# Recognition of an Hpt domain by a helical minibinder

Target, an Hpt domain-containing protein from an Acidobacteriaceae bacterium: MKTISRIVQELLPAYLTARKHELPIMTDLLDASDFEQLRILGHNLKGSGRSFGLAELSRIGAALEHSAEQADPVSFTHELTRLRDYLDHAGSSQQPDEQQPDEGVA

Starting binder, 93 residues: DEEEDKEIKEFLIEAIETYIDILELIIKKIEESGFPNSELLKKALKALKMFKKELKKLKKKGSKKEARKVFIPAQSFVDSLIEHFLGELFKKD

Folding the sequences together gives this model.
Amino acid sequence: MKTISRIVQELLPAYLTARKHELPIMTDLLDASDFEQLRILGHNLKGSGRSFGLAELSRIGAALEHSAEQADPVSFTHELTRLRDYLDHAGSSQQPDEQQPDEGVA
Amino acid sequence: DEEEDKEIKEFLIEAIETYIDILELIIKKIEESGFPNSELLKKALKALKMFKKELKKLKKKGSKKEARKVFIPAQSFVDSLIEHFLGELFKKD
């Protein structure tokens, strides 16, 4: 249990970095309507996301694969945005830009 | 256009480099865990040699299309290797 978790933690940063590099690659493939390559990328993300225990990432991969199988660029763009948002949270800390309202004191 | 193609090629090369890094990490972990005779280690070493050779060519002279032809198999292989390696570790636990 601990050994597997340590190995996953050691691999995870590089794995997520690779996924970040893929975002512009997927955009380029989508612009070219290369849905077969997009399907492959989504399929692989589904499987590897599951292997890391990242259920949401795996679901995004499955949705990307399905959108590519349907050759549906609108659906694919939606899921690609979802992937980008996921990776922003997983790849680095981002503090909320929103400030809490100061309603009780001031 | 030509500038966008150069930028995408650079992302492809960076992704391939990252997959090579992951592959090297997995090979190191296999060797440390006592899997020296596995078919997994043999496949990983062969793939590492091939991807390093292809990356070297791409860095010297390569197009976006050529880089994509290396990237797709690299991603597919490394993702499959991750699945297999983690699956084997679960069996040992």
């Amino acid at each position: 249990m601990k050994t597997i978790s340590r190995i996953v933690q050691e691999l995870l940063p590089a794995y997520l970095t690779a996924r970040k590099h893929e975002l512009p690659i997927m955009t380029d493939l989508l612009d070219a309507s290369d849905f077969e390559q997009l399907r492959i990328l989504g399929h692989n993300l589904k499987g590897s996301g599951r292997s890391f225990g990242l259920a949401e990432l795996s679901r995004i991969g499955a949705a990307l694969e399905h959108s590519a199988e349907q050759a549906d660029p609108v659906s694919f763009t939606h899921e690609l945005t979802r992937l980008r948002d996921y990776l922003d949270h997983a790849g680095s800390s981002q503090q909320p830009d929103e400030q809490q309202p100061d309603e009780g004191v001031a | 256009d030509e500038e966008e193609d150069k930028e995408i090629k650079e992302f492809l090369i960076e992704a391939i480099e990252t997959y090579i890094d992951i592959l090297e990490l997995i090979i190191k972990k296999i060797e440390e865990s006592g899997f020296p005779n596995s078919e997994l280690l043999k496949k990983a070493l062969k793939a590492l040699k091939m991807f390093k050779k292809e990356l070297k060519k791409l860095k010297k002279k390569g197009s976006k299309k050529e880089a994509r032809k290396v990237f797709i198999p690299a991603q597919s292989f490394v993702d499959s290797l991750i699945e297999h390696f983690l699956g084997e570790l679960f069996k040992k636990d």

The binder laid helices 1 and 3 across a largely helical site. There the target offered hydrophobic side chains (I4, I7, L11, I25, L41, F52), charges (E10, R19, E22, D28) and polar groups (N44, S48, S51). All structures and binding changes described here were computational predictions rather than observations.

## 1. I8V, R68K and E83D

With I8V in helix 1 and R68K and E83D in helix 3, predicted affinity fell. Valine lost contact with target P24, while lysine added a salt bridge to target D28. The shorter aspartate traded a hydrogen bond with the target's S48 backbone for one with S51. The starting design remained the current lead.

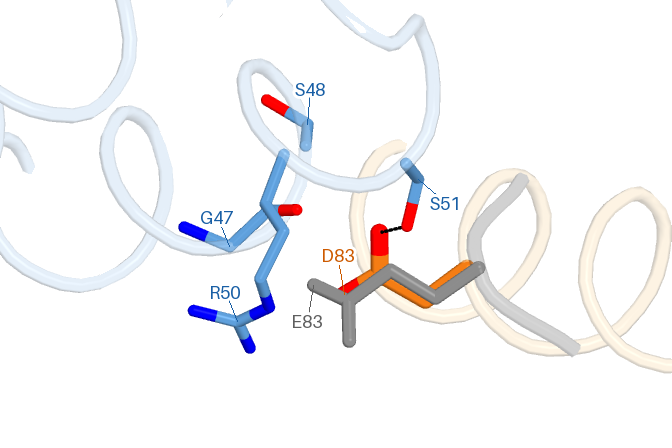
E83D near target G47, S48, R50 and S51, with the old side chain gray, the new one orange and target residues blue. Throughout, dashed lines are the polar contacts of just the one model drawn; only those that persist from model to model count as bonds in the text.

## 2. Q75N

Q75N, in helix 3, made the modelled interaction much stronger and was carried forward. Like glutamine, asparagine hydrogen-bonded to target E22 and N44 and touched L41. Being one methylene shorter, it may have let the helix sit more favorably: binder I82 now reached target Y15, and binder L86 shifted from target V8 to F52.

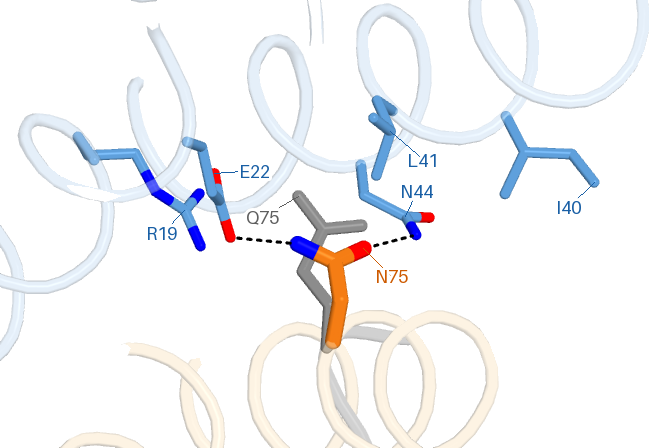
Q75N among target R19, E22, I40, L41 and N44.

## 3. K29H, F90R and K92I

Predicted affinity rose with K29H in helix 1 and F90R and K92I in helix 3, and all three were kept. Histidine replaced lysine's salt bridge to target E10 with a hydrogen bond and rested against target K2 and I7. Arginine preserved phenylalanine's contact with target I4 and added a hydrogen bond to the S51 backbone. Position 92 stayed off the interface. No substitution could be credited individually.

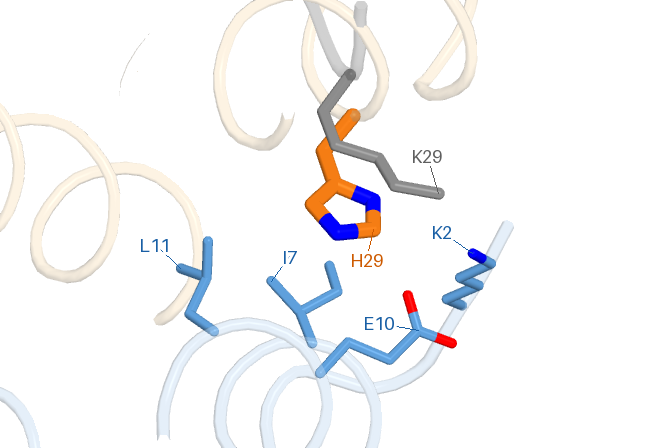
K29H beside target K2, I7, E10 and L11.

## 4. E10K, L12I and F77I

E10K and L12I in helix 1, with F77I in helix 3, left predicted affinity about the same and were not adopted. Isoleucine 12 met target I25 as leucine had, and binder positions 10 and 77 made no lasting contact with the target.

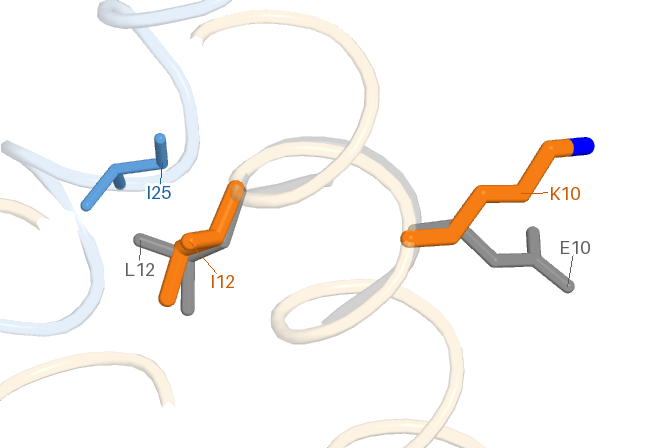
L12I and E10K, shown with target I25.

## 5. L12N, F35M and E83T

L12N in helix 1, F35M in a loop and E83T in helix 3 weakened the modelled interaction relative to the current lead. Asparagine still touched target I25, although an amide is a poorer partner than leucine for that hydrocarbon. Threonine bonded to target S51, abandoning glutamate's contacts with G47 and S48. Position 35 lay outside the interface.

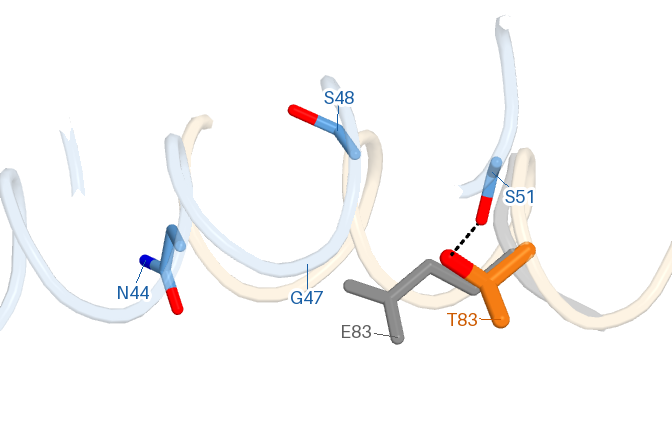
E83T near target N44, G47, S48 and S51.

## 6. G87A

G87A, in helix 3, was expected to have little effect on affinity and was not kept. Alanine generally favors helices, but neither it nor glycine engaged the target here.

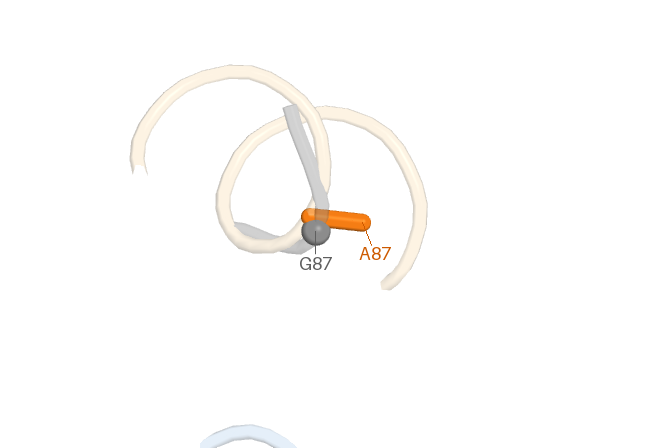
G87A, with no target residue close enough to be drawn.

## 7. F11P

Predicted affinity fell with F11P in helix 1, so the current lead stood. Proline touched target P24 and I25 just as phenylalanine had, so the contacts did not explain the loss. Proline lacks a backbone amide hydrogen and may have disturbed the helix.

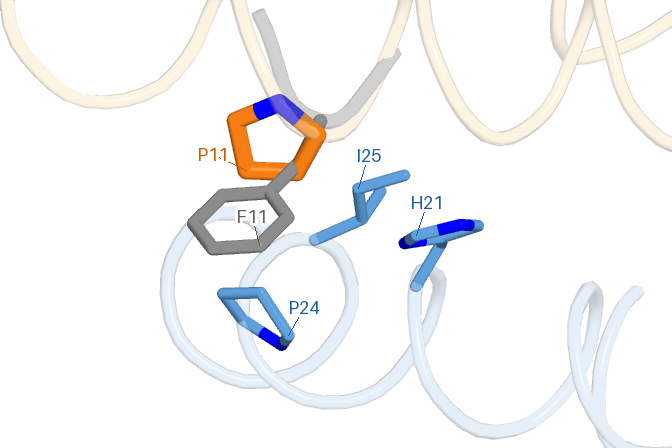
F11P facing target H21, P24 and I25.

## 8. K64G, E83H and L89I

K64G, E83H and L89I, all in helix 3, were expected to reduce affinity and were discarded. Glycine forfeited the salt bridge to target D28, and histidine bonded to target S51 instead of the S48 backbone. Isoleucine retained leucine's contacts with target I4 and I7 and added T3.

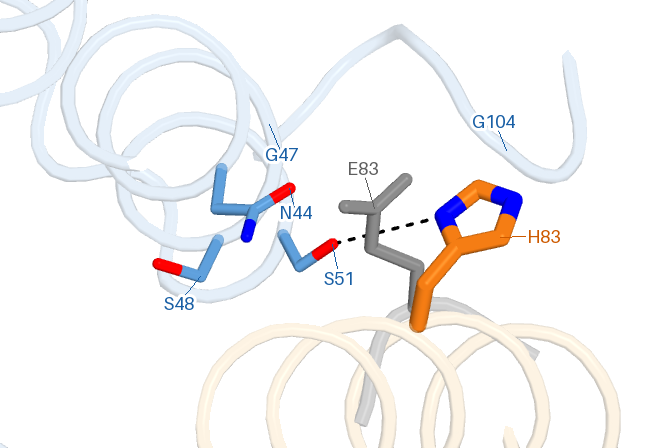
E83H with target N44, G47, S48, S51 and G104.

## 9. D79E, I82A and F85L

The modelled interaction held steady with D79E, I82A and F85L in helix 3, and the current lead was retained. Glutamate reproduced aspartate's salt bridge to target R19 and hydrogen bond to S48. Alanine kept target F52 but lost Y15, while leucine lost target L11 and only grazed I7. New contacts with target S51 and F52 elsewhere may have compensated.

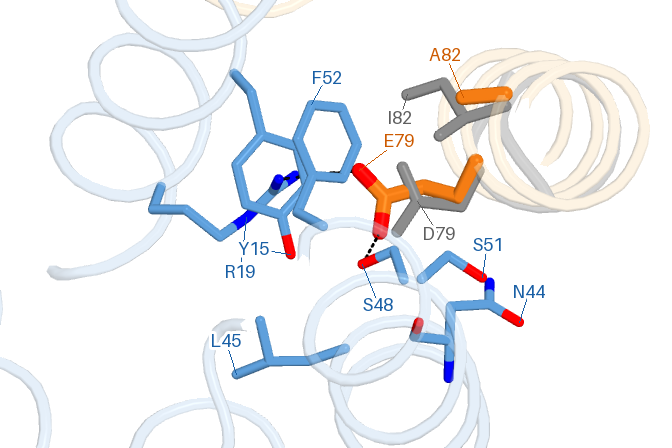
D79E and I82A among target Y15, R19, N44, L45, S48, S51 and F52.

## 10. F11T

F11T, in helix 1, barely moved predicted affinity and was set aside. Threonine kept target I25 and exchanged P24 for H21. The aromatic ring thus seemed dispensable, consistent with proline's penalty arising from the backbone.

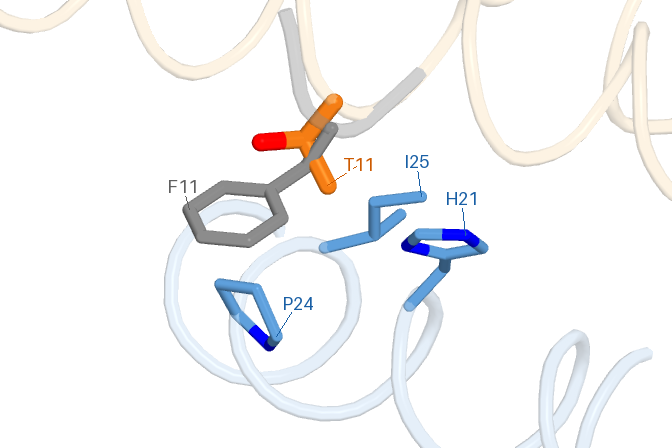
F11T facing target H21, P24 and I25.

## 11. F11Q, K64A and L89W

With F11Q in helix 1 and K64A and L89W in helix 3, predicted affinity was essentially unchanged, and none was adopted. Glutamine preserved phenylalanine's contacts and hydrogen-bonded to target H21. Tryptophan extended beyond target I4 and I7 to M1 and K2, bonding to the K2 backbone. These gains may have offset alanine's loss of the salt bridge to target D28.

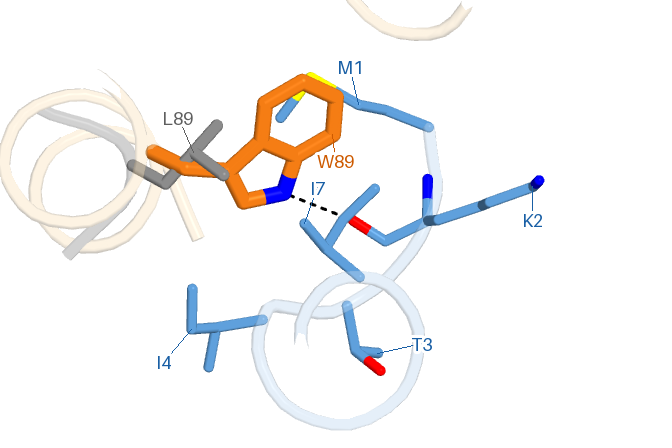
L89W against target M1, K2, T3, I4 and I7.

## 12. I8L, E83F and R90Y

I8L in helix 1, with E83F and R90Y in helix 3, made the modelled interaction much weaker than the current lead's. Leucine shifted from target P24 to I25. Phenylalanine could not replace glutamate's hydrogen bond to the target's S48 backbone, and tyrosine did not maintain arginine's to the S51 backbone. Binder D79 also lost its bond to target S48, so the stripping of this polar patch was a plausible cause.

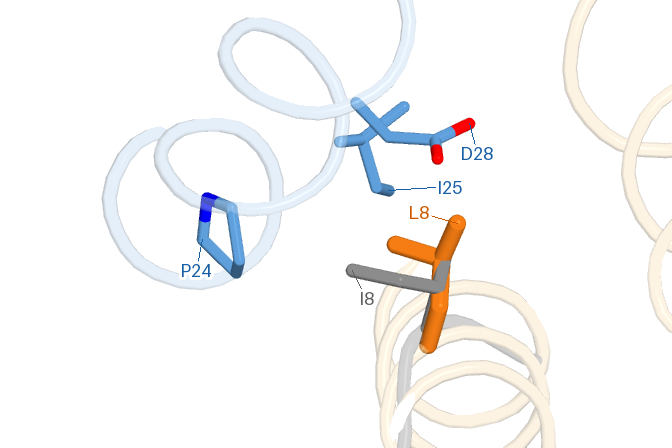
I8L near target P24, I25 and D28.

## 13. R68K, I82F and D93E

Predicted affinity dropped with R68K and I82F in helix 3 and D93E in the terminal loop, and these were not kept. Lysine matched arginine's contacts with target D28 and L29, phenylalanine added target L11, and glutamate bonded to the target's T3 and I4 backbone. These gains did not explain the decline, though binder Y19 lost its bond to target R19 and binder E83 fitted less closely against target S48.

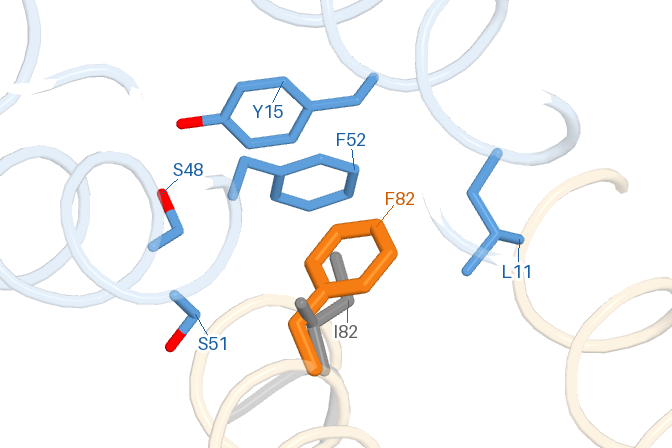
I82F among target L11, Y15, S48, S51 and F52.

## 14. I8W, I72K and N75K

I8W in helix 1, with I72K and N75K in helix 3, was expected to reduce affinity sharply, leaving the current lead in place. Tryptophan added target I25, but K72 lost isoleucine's hydrophobic contact with target L41. K75 replaced asparagine's hydrogen bonds with a salt bridge to target E22 and brought its positive charge near target R19. A compact, neutral amide probably suited these mixed charges better.

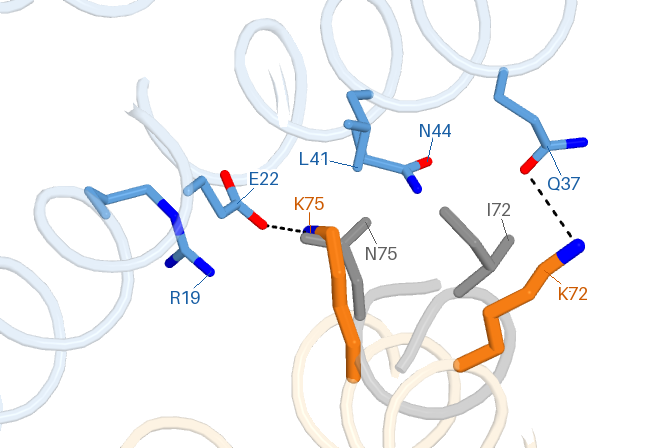
N75K and I72K near target R19, E22, Q37, L41 and N44.

## 15. S76T

S76T, in helix 3, left the modelled interaction much as it was and was not carried forward. Threonine's hydroxyl bonded to target N44 as serine's had, and the extra methyl appeared to be tolerated.

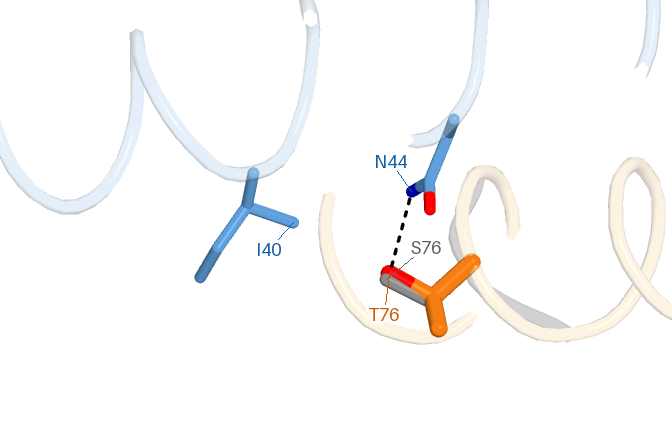
S76T beside target I40 and N44.

## 16. S76L, I82D and F85L

Predicted affinity fell steeply with S76L, I82D and F85L in helix 3, and they were rejected. Leucine 76 lacked a hydroxyl to bond with target N44. Aspartate lost target Y15 and placed a charge against F52, while L85 lost target I7 and L11. Since F85L had been tolerated in trial 9, the other two substitutions were likelier causes.

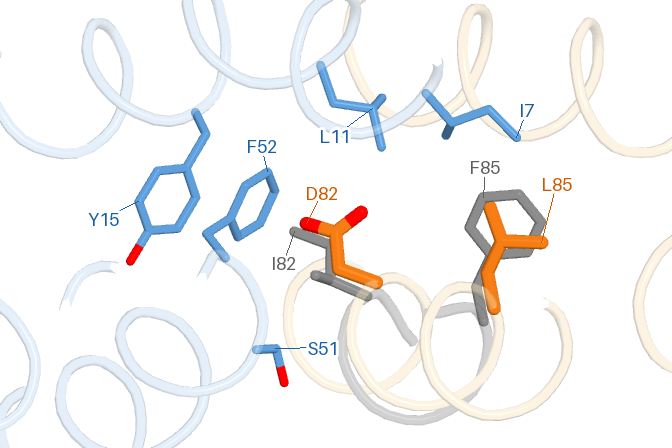
I82D and F85L near target I7, L11, Y15, S51 and F52.

## The final design and the target's preferences

The best design, from trial 3, combined Q75N, K29H, F90R and K92I. Its interface was confidently modelled, and its predicted affinity far exceeded that of the starting design.

Final sequence: DEEEDKEIKEFLIEAIETYIDILELIIKHIEESGFPNSELLKKALKALKMFKKELKKLKKKGSKKEARKVFIPANSFVDSLIEHFLGELRKID

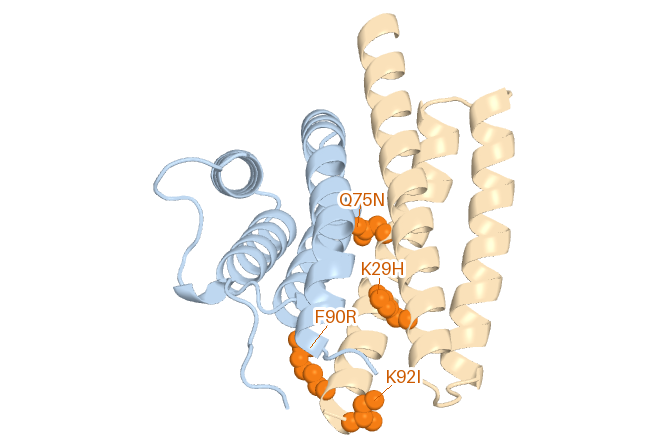
The final complex, with the target pale blue, the binder pale orange and side chains differing from the start as orange spheres.

The predictions favored a polar center on binder helix 3: asparagine at 75 for target E22 and N44, a small hydroxyl at 76 for N44, an acid at 79 for R19, and glutamate at 83 for the S48 backbone. Only Q75N was shown to help alone. Every replacement of E83 accompanied weaker predicted binding, though always alongside other substitutions.

Around this center, the favored design placed hydrophobic side chains at binder positions 8 and 12 against target P24 and I25, at 71 and 72 against L41, at 82 against Y15 and F52, and at 85 and 89 against I7. Binder H29 and R90 added peripheral hydrogen bonds, while K64 and R68 paired with target D28.

Binder position 11 tolerated polar replacements, but the predictions argued against proline there. With less certainty, because the substitutions came in groups, they also disfavored lysine at 72 or 75, leucine at 76 and a charge at 82.